Interviewer: What surface does the binder cover on this target, the Clostridium sporulation sigma factor SigF?

Designer: Mostly helices, plus a connecting loop and the end of the chain, with exposed hydrophobic side chains set among charged ones.

Interviewer: The target sequence, possibly a single domain, is MICVKEKDILMEVNIVKADEKKDKEYISRLNATTDKVKYLRFVKHYTQSKVAEMIGISKRHVIRVEKKLKNTI

The starting antibody Fv is VH: QVQLVQSGAEVKKPGSSVKVSCKASGGNSKKYAYGWVRQAPGQGLEWVGSVIEVWDLTNYARKFQGRVTITADKSSNIAYMELTSLRFEDTAVYYCARFDILALFSSDGGSGKELEVWGQGTTVTVSS VL: QSALTQPPSASGSPGQSVTISCTGTYNYVIEDGTVSWYQQHAGKVPKLMIFEDNKRHSGVPDRFSGSKSGNTASLTVSGLQAEDEADYYCSSGAQGGEPGVFGGGTKLTVL

Co-folded model of the target and the binder:
Amino acid sequence: MICVKEKDILMEVNIVKADEKKDKEYISRLNATTDKVKYLRFVKHYTQSKVAEMIGISKRHVIRVEKKLKNTI
Amino acid sequence: QVQLVQSGAEVKKPGSSVKVSCKASGGNSKKYAYGWVRQAPGQGLEWVGSVIEVWDLTNYARKFQGRVTITADKSSNIAYMELTSLRFEDTAVYYCARFDILALFSSDGGSGKELEVWGQGTTVTVSS
Amino acid sequence: QSALTQPPSASGSPGQSVTISCTGTYNYVIEDGTVSWYQQHAGKVPKLMIFEDNKRHSGVPDRFSGSKSGNTASLTVSGLQAEDEADYYCSSGAQGGEPGVFGGGTKLTVL
């Protein structure tokens, strides 16, 4: 029998995994890497390492894109 | 210095909507983002959502998705939060706050939102 | 239930040190994020005290310090003074695209 504390933890993990799947699906429709990084980093607040993983690029590439985005504002 | 001045208190019936305004004054920069945070009586702080004005991008907390709309009017320096289908548990003080977009470009994997400037709060009471 | 757990209360006598903890439900909430701390006196708006885990906001006394180890962030108030009596909230970015998350808050009482 799963106690209330463990049930709450399992529910939260499932919600997070579902959100990541939706976000990966959304960014797959974007053409530009800059648009993917902008969305995941600044709208959805993923870390640079996680964004790199989700897009399939290096962390250094994510950092480079962020520098370009910073220069546009 | 920059000030955030919010619209006045609201009393609403369940099922109705409320739109709270937040006017930035005393500053000229439009390189900021607005966050909305609420606090129910005797309770803690809770994120509602945010808007990044320069990119016109919004992010809503899952709890409010579908019921909240956050906008910013660049020409007037006013941000808005509209919450629909009000319930008794929506009774709270609603704060607008501002954070620096440049702070979002912190290195080494994190993206913090440092809420440096807060509005005075808008009390929304949902009552029959 | 918040993704960031704080003790509901803490207390200390003037001159003592008090540490308030903030523990994430998942490693991504604290370990991979940046933590901020807010102070709220009764009836007042929140005030940013600590940002980026351990940096003091302008005008914050150096007796306030922040630290982070693994999935737990801590706010330490040394040389406790009467005006430190307030509610304290930790905040971090949330995993899965939330705009942010606050801990449940800790009421600090100065005895």

Designer: Numbering is sequential along each chain. Binder residues are marked heavy or light, and the rest are the target's. The structures are computed, and so is every verdict on whether a mutation helps, harms or preserves binding; nothing is measured.

Interviewer: Take heavy Asn59Lys with heavy Gly110Ser. Asn59 rests on Val43 and hydrogen-bonds to its backbone, while Gly110 has no steady contact.

Designer: Predicted affinity is about unchanged, so the starting design remains the current lead. The lysine loses the Val43 contacts and nears the like-charged Lys44, and the serine grazes Arg41. New contacts from light Tyr28 to Val16 and Lys17 may compensate.

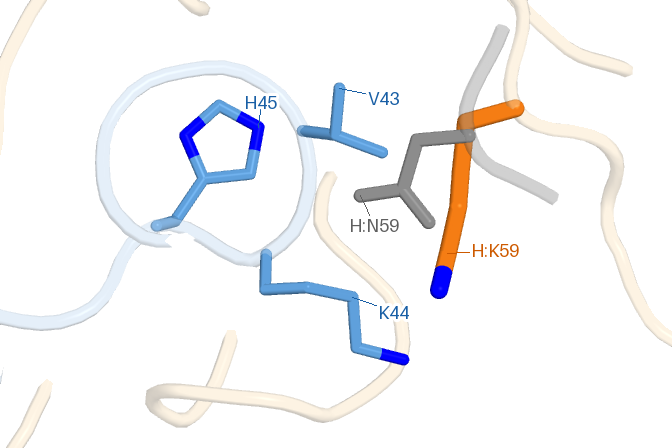
Heavy Asn59Lys beside Val43, Lys44 and His45, with the old side chain gray, the new one orange and target residues blue. In every panel, a dashed line is a polar contact in that particular model; the text follows the consensus of the predictions, so the two can differ.

Interviewer: What about heavy Trp55Glu with heavy Ser107Leu? The tryptophan lies against Lys38, Phe42 and Ile73; the serine has no lasting partner.

Designer: This candidate scores below the current lead, with no reliable placement on the target. A charged carboxylate is probably a poor substitute for a broad ring beside Phe42 and Ile73, though the leucine may contribute.

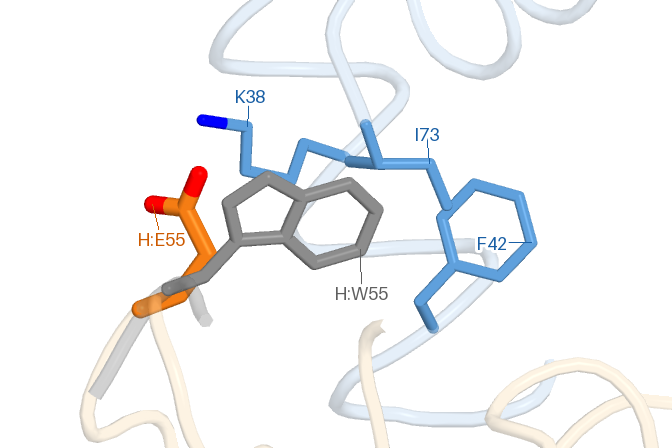
Heavy Trp55Glu laid onto the earlier pose, with Lys38, Phe42 and Ile73.

Interviewer: And heavy Trp55Thr at that same site, with heavy Ser106His, where the serine brushes Arg41 and Gln48?

Designer: Predicted affinity decreases sharply, and the pose is uncertain. Threonine may be too small to span the patch, but the histidine's share is unknown.

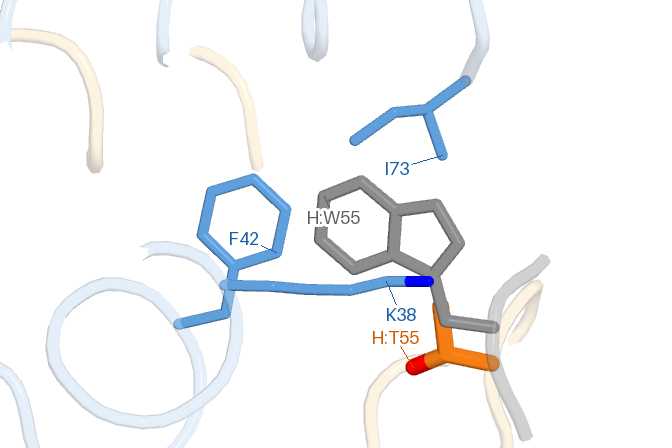
Heavy Trp55Thr with Lys38, Phe42 and Ile73.

Interviewer: Heavy Phe105 in CDR-H3 contacts Phe42, Glu66, Leu69, Lys70 and Ile73, and light Tyr26 contacts Glu12 and Val13. How do heavy Phe105Trp and light Tyr26Asp fare?

Designer: The candidate is expected to be a weaker binder, and its position is unresolved. Tryptophan might crowd the pocket, or aspartate might repel Glu12.

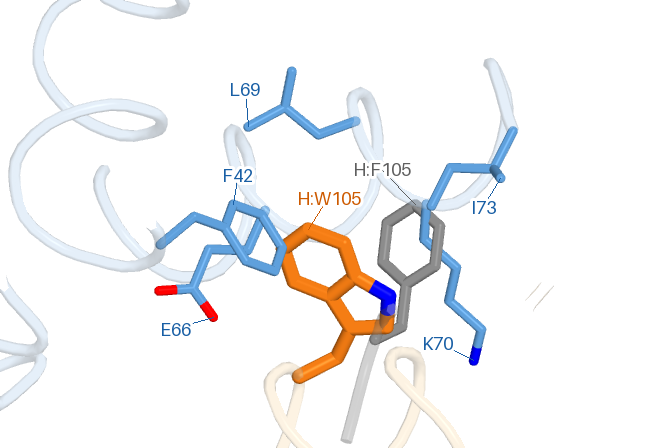
Heavy Phe105Trp among Phe42, Glu66, Leu69, Lys70 and Ile73.

Interviewer: Consider heavy Leu57Met, light Gly96Ser and light Glu98Asp. Leu57 sits against Lys38 and Val43, Gly96 skims Asp19, Lys44 and Tyr46, and Glu98 skims His45.

Designer: It scores level with the current lead and is not kept. Methionine, similarly hydrophobic, preserves both contacts. Light Ser96 meets Val16 and makes a backbone hydrogen bond to Tyr46, while light Asp98 stays marginal. Heavy Ser107 bonds to Arg41 and light Tyr26 reaches Ile9, without net predicted benefit.

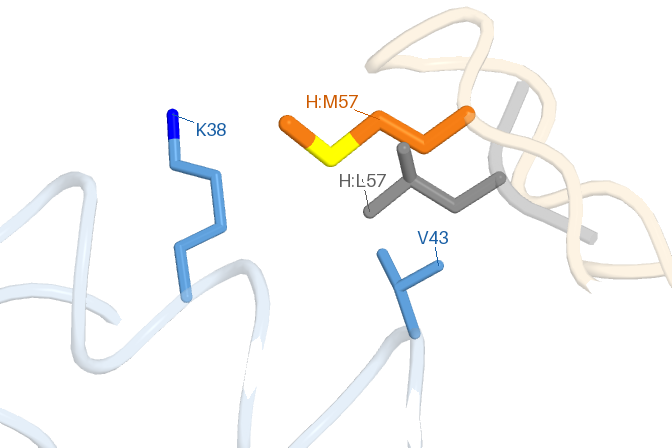
Heavy Leu57Met with Lys38 and Val43.

Interviewer: What of heavy Leu57His, Phe105Tyr and Gly109Ala? The first two occupy the sites just described, and Gly109 grazes Arg41 and Thr47.

Designer: The modelled interaction gets much weaker, with no trustworthy pose. Two hydrophobic contact residues become more polar at once, which could be the cost.

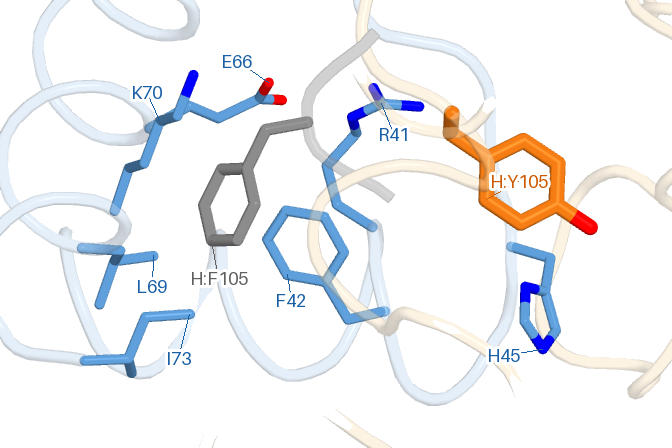
Heavy Phe105Tyr laid onto the earlier pose, with Phe42, Leu69, Ile73 and neighbouring target residues.

Interviewer: Next, heavy Lys31Ile with light Glu98Asp. Lys31 in CDR-H1 touches Ile73, and Glu98 only just reaches His45.

Designer: Predicted affinity increases, and this becomes the current lead. Heavy Ile31 keeps the Ile73 contact, plausibly a better hydrophobic match. Light Asp98 has no steady partner, and light Gln95 gains a hydrogen bond to the Thr47 backbone. Neither mutation is isolated.

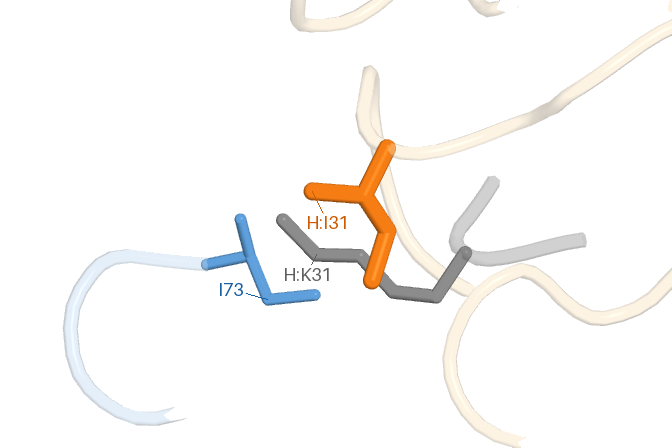
Heavy Lys31Ile beside Ile73.

Interviewer: Heavy Gly110 now brushes His45, and heavy Lys113 rests against it. What do heavy Gly110Ser and Lys113Arg do?

Designer: They are expected to enhance affinity, and both carry forward. Serine and arginine each lie against His45, and enclosing that ring more fully may outweigh the lost salt bridge from heavy Arg62 to Asp19.

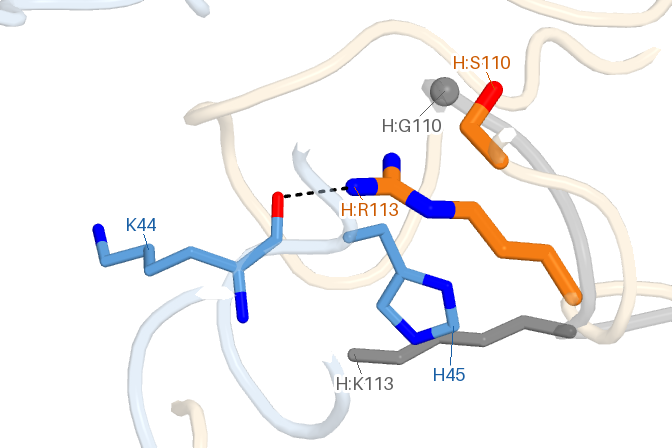
Heavy Lys113Arg and Gly110Ser near Lys44 and His45, with the old binder laid onto the new pose.

Interviewer: Take heavy Asp108Pro, heavy Arg113Asn and light Gln95Arg. Asp108 lies against Gln48, bonds to it backbone to backbone, and forms a salt bridge with Lys59. Arg113 covers His45. Gln95 touches Tyr46 and Thr47, bonding to the latter's backbone.

Designer: The candidate scores far below the current lead and cannot be placed reliably. Proline has no charge to offer Lys59, but three contact residues change together, so the cause is unclear.

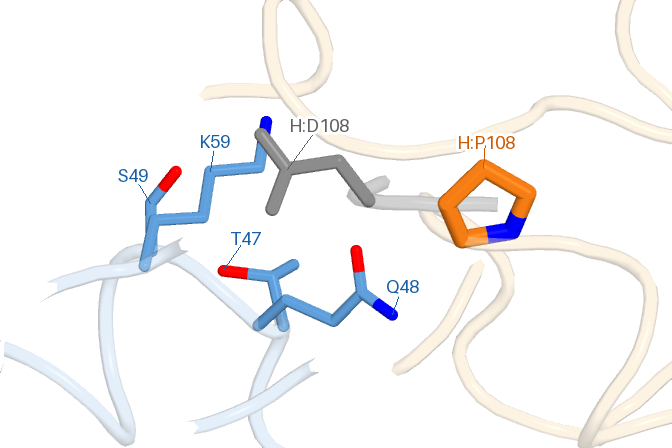
Heavy Asp108Pro with Thr47, Gln48, Ser49 and Lys59.

Interviewer: Suppose heavy Asp108Pro, at that Gln48 and Lys59 site, comes with heavy Trp55Phe. Trp55 currently touches Lys38, Phe42, Leu69 and Ile73.

Designer: A much weaker binder is expected. Phenylalanine retains all but Leu69. Proline loses steady contact, and heavy Ser107 and Gly109 lose their backbone hydrogen bonds to Arg41, suggesting that this stretch of CDR-H3 is disturbed.

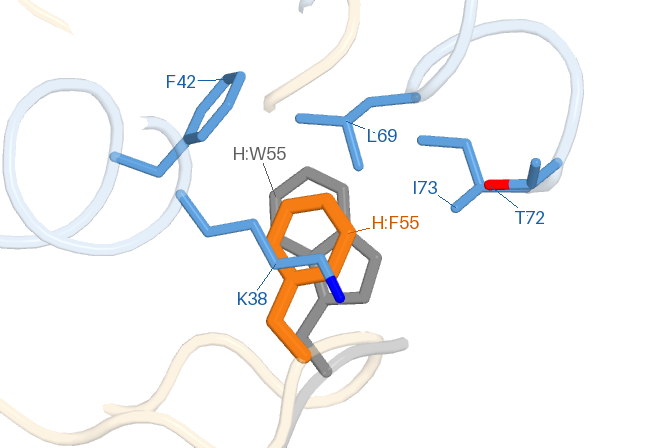
Heavy Trp55Phe with Lys38, Phe42, Leu69, Thr72 and Ile73.

Interviewer: How about heavy Lys30Asp and Leu57Tyr? Lys30 has no regular contact, and Leu57 meets Lys38 and Val43.

Designer: Predicted affinity decreases steeply, and no dependable pose emerges. A ring may fit poorly where leucine and methionine both sit, though the charge reversal could also matter.

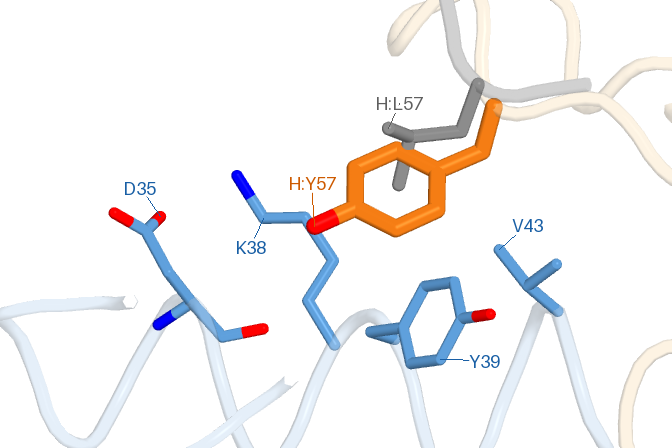
Heavy Leu57Tyr laid onto the earlier pose, with Asp35, Lys38, Tyr39 and Val43.

Interviewer: Now heavy Asp108Thr, heavy Arg113Thr and light Gln95Trp, replacing the residues that hold Gln48 and Lys59, His45, and Tyr46 and Thr47, respectively.

Designer: These are expected to reduce affinity greatly. The binder shifts, heavy Thr108 only skims Arg41 and Gln48, and the other two disengage. Heavy Arg62 regains Asp19, apparently too little to offset the loosened hold around the target's loop.

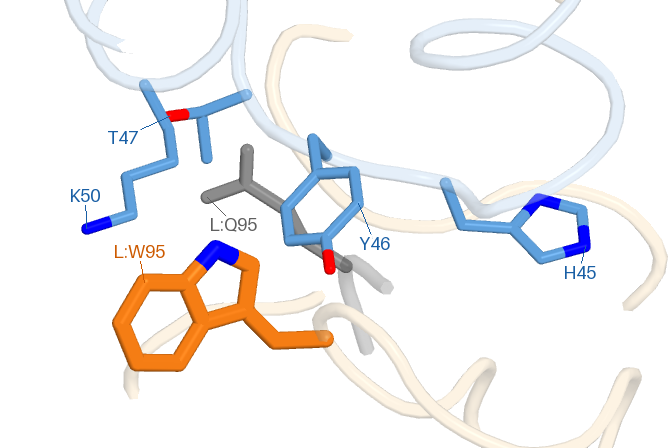
Light Gln95Trp with His45, Tyr46, Thr47 and Lys50, the old binder laid onto the new pose.

Interviewer: What happens with heavy Phe105Tyr and Gly112Ile? Phe105 fills its site by Phe42 and Leu69, and Gly112 grazes His45.

Designer: It scores far below the current lead, with the pose in doubt. Both candidates with this tyrosine fare badly, hinting that the pocket dislikes a hydroxyl, although isoleucine could also strain the loop.

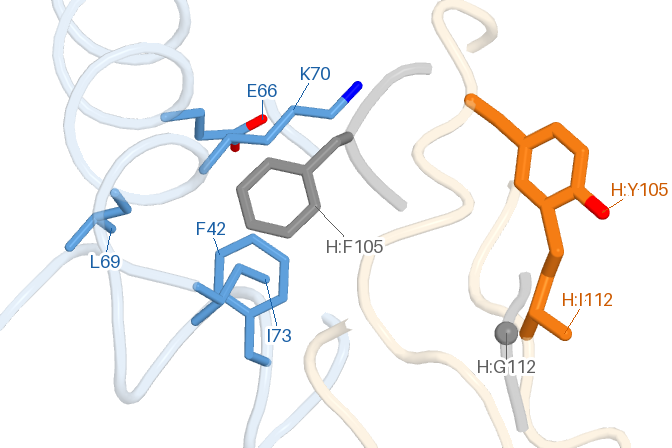
Heavy Phe105Tyr and Gly112Ile laid onto the earlier pose, with Phe42, Glu66, Leu69, Lys70 and Ile73.

Interviewer: And heavy Arg113His, at the His45 contact, with light Gln95Glu, at Tyr46 and Thr47?

Designer: The modelled interaction gets weaker. Histidine touches and hydrogen-bonds to His45, and light Pro99 gains a backbone bond there. Glutamate keeps Tyr46 and the Thr47 hydrogen bond but loses its packing against Thr47. Heavy Trp55 leaves Leu69 and light Tyr28 leaves Lys17, so lost packing may outweigh the added bonds.

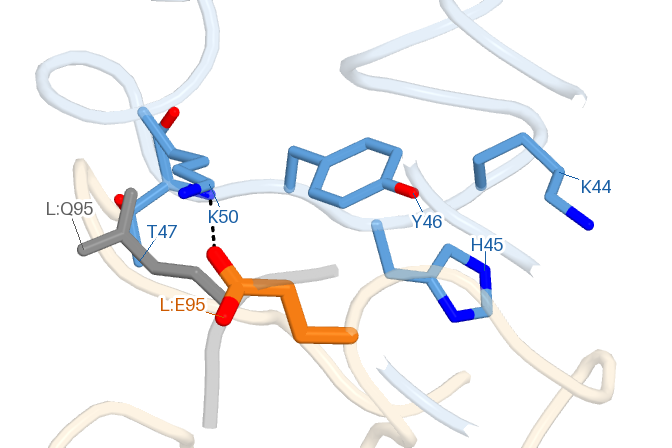
Light Gln95Glu with Lys44, His45, Tyr46, Thr47 and Lys50.

Interviewer: Consider heavy Gly109Leu, heavy Arg113Tyr and light Val29Pro. Gly109 bonds to Arg41 through its backbone, Arg113 lies on His45, and Val29 has no steady contact.

Designer: This is expected to be a stronger binder and becomes the current lead. Tyrosine keeps His45 and hydrogen-bonds to the Phe42 backbone, leucine preserves the Arg41 bond, and proline stays unengaged. The pose shifts: heavy Ser110 bonds to the His45 backbone, heavy Ile31 meets Ile73 and light Asn27 meets Glu12, while some contacts with Ile73, Leu69 and Lys17 go. Tyrosine's ring and reach offer a plausible explanation, but the three share the credit.

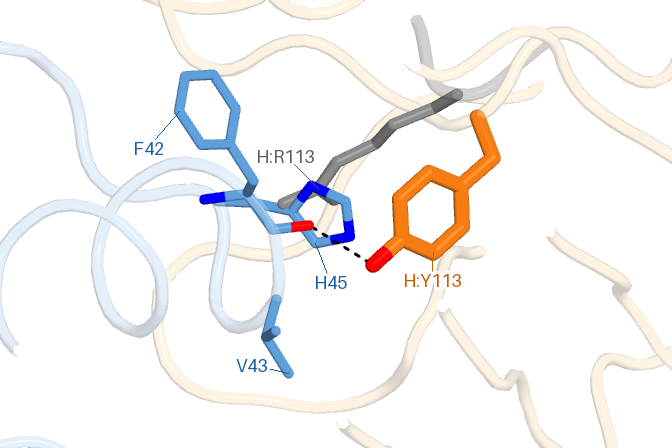
Heavy Arg113Tyr with Phe42, Val43 and His45, the old binder laid onto the new pose.

Interviewer: What about heavy Asp108Ser, light Gly96Arg and light Pro99Glu? Asp108 holds Gln48 and Lys59, while the Gly96 and Pro99 backbones bond to Lys44 and His45, respectively.

Designer: Predicted affinity decreases markedly. Serine keeps Gln48 but loses the salt bridge. Both light-chain bonds vanish, and light Gln95 lifts off His45 and Tyr46. CDR-L3 may depend on the shape that glycine and proline allow.

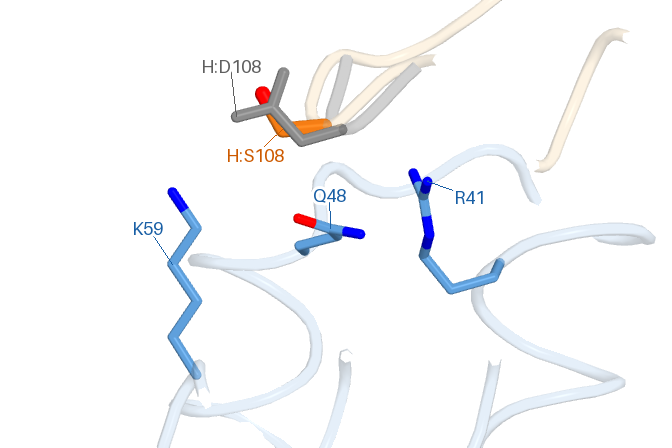
Heavy Asp108Ser with Arg41, Gln48 and Lys59.

Interviewer: Take heavy Asp108Pro, again at Gln48 and Lys59, with light Gly93His, where glycine brushes His45.

Designer: It scores below the current lead. Histidine settles against His45 and proline keeps the backbone bond with Gln48, but the Gln48 packing and Lys59 salt bridge disappear, and heavy Phe105 loses Glu66. The missing charge is a likely cost.

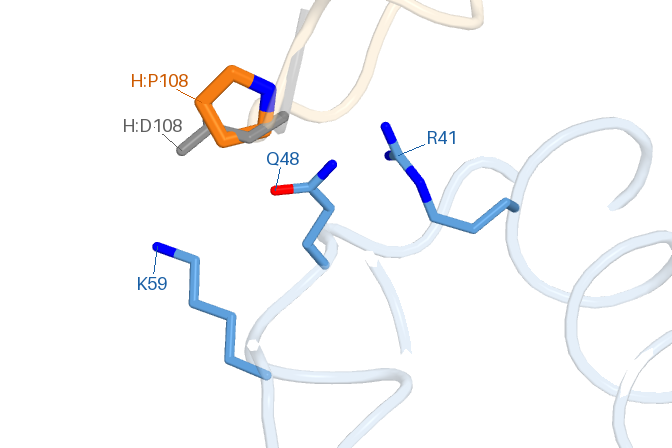
Heavy Asp108Pro with Arg41, Gln48 and Lys59.

Interviewer: And heavy Trp55Phe with light Gln95Glu? Trp55 now touches Lys38 and Phe42; Gln95 touches His45 and Tyr46 and bonds to the Thr47 backbone.

Designer: The pair is expected to reduce affinity. Glutamate keeps those contacts, while phenylalanine trades Phe42 for Ile73. Heavy Ile31 loses Ile73 and light Tyr26 loses Val13. The smaller ring may cover the patch less well, though a cost from the added charge remains possible.

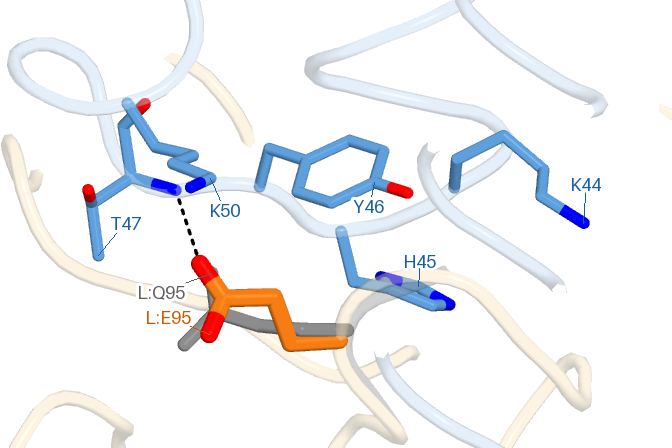
Light Gln95Glu with Lys44, His45, Tyr46, Thr47 and Lys50.

Interviewer: Which design is best overall?

Designer: The one carrying heavy Lys31Ile, Gly109Leu, Gly110Ser and Lys113Tyr with light Val29Pro and Glu98Asp. It scores far above the start, and its predicted interface is moderately confident.

Its sequence is VH: QVQLVQSGAEVKKPGSSVKVSCKASGGNSKIYAYGWVRQAPGQGLEWVGSVIEVWDLTNYARKFQGRVTITADKSSNIAYMELTSLRFEDTAVYYCARFDILALFSSDLSSGYELEVWGQGTTVTVSS VL: QSALTQPPSASGSPGQSVTISCTGTYNYPIEDGTVSWYQQHAGKVPKLMIFEDNKRHSGVPDRFSGSKSGNTASLTVSGLQAEDEADYYCSSGAQGGDPGVFGGGTKLTVL

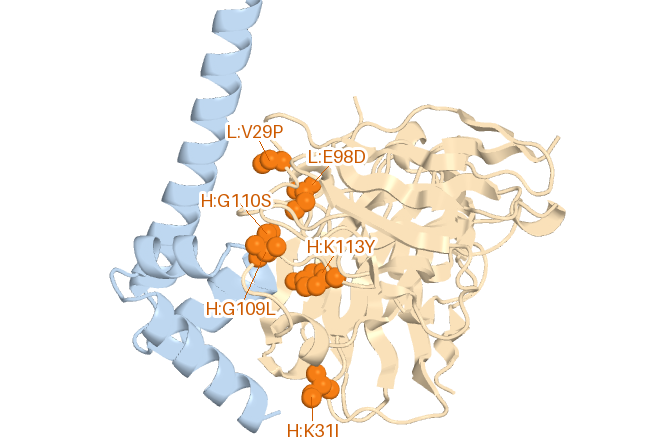
The final complex, target pale blue and binder pale orange, with side chains that differ from the start as orange spheres.

Interviewer: So what does this target want from a binder?

Designer: The predictions favor hydrophobic cover over Phe42, Val43, Leu69 and Ile73: tryptophan at heavy 55, phenylalanine at heavy 105, leucine or methionine at heavy 57, and isoleucine at heavy 31. Around His45 they favor tyrosine at heavy 113 and serine at heavy 110. Aspartate at heavy 108 pairs with Lys59, glutamine at light 95 bonds to Thr47, and backbone hydrogen bonds from both CDR3 loops hold Arg41, Lys44, His45 and Gln48.

They disfavor shrinking heavy Trp55, enlarging heavy Phe105, putting rings at heavy 57, removing the charge at heavy 108, and replacing light Gln95, or light Gly96 and Pro99 together. Since mutations always come in combination, each single-position preference is an inference.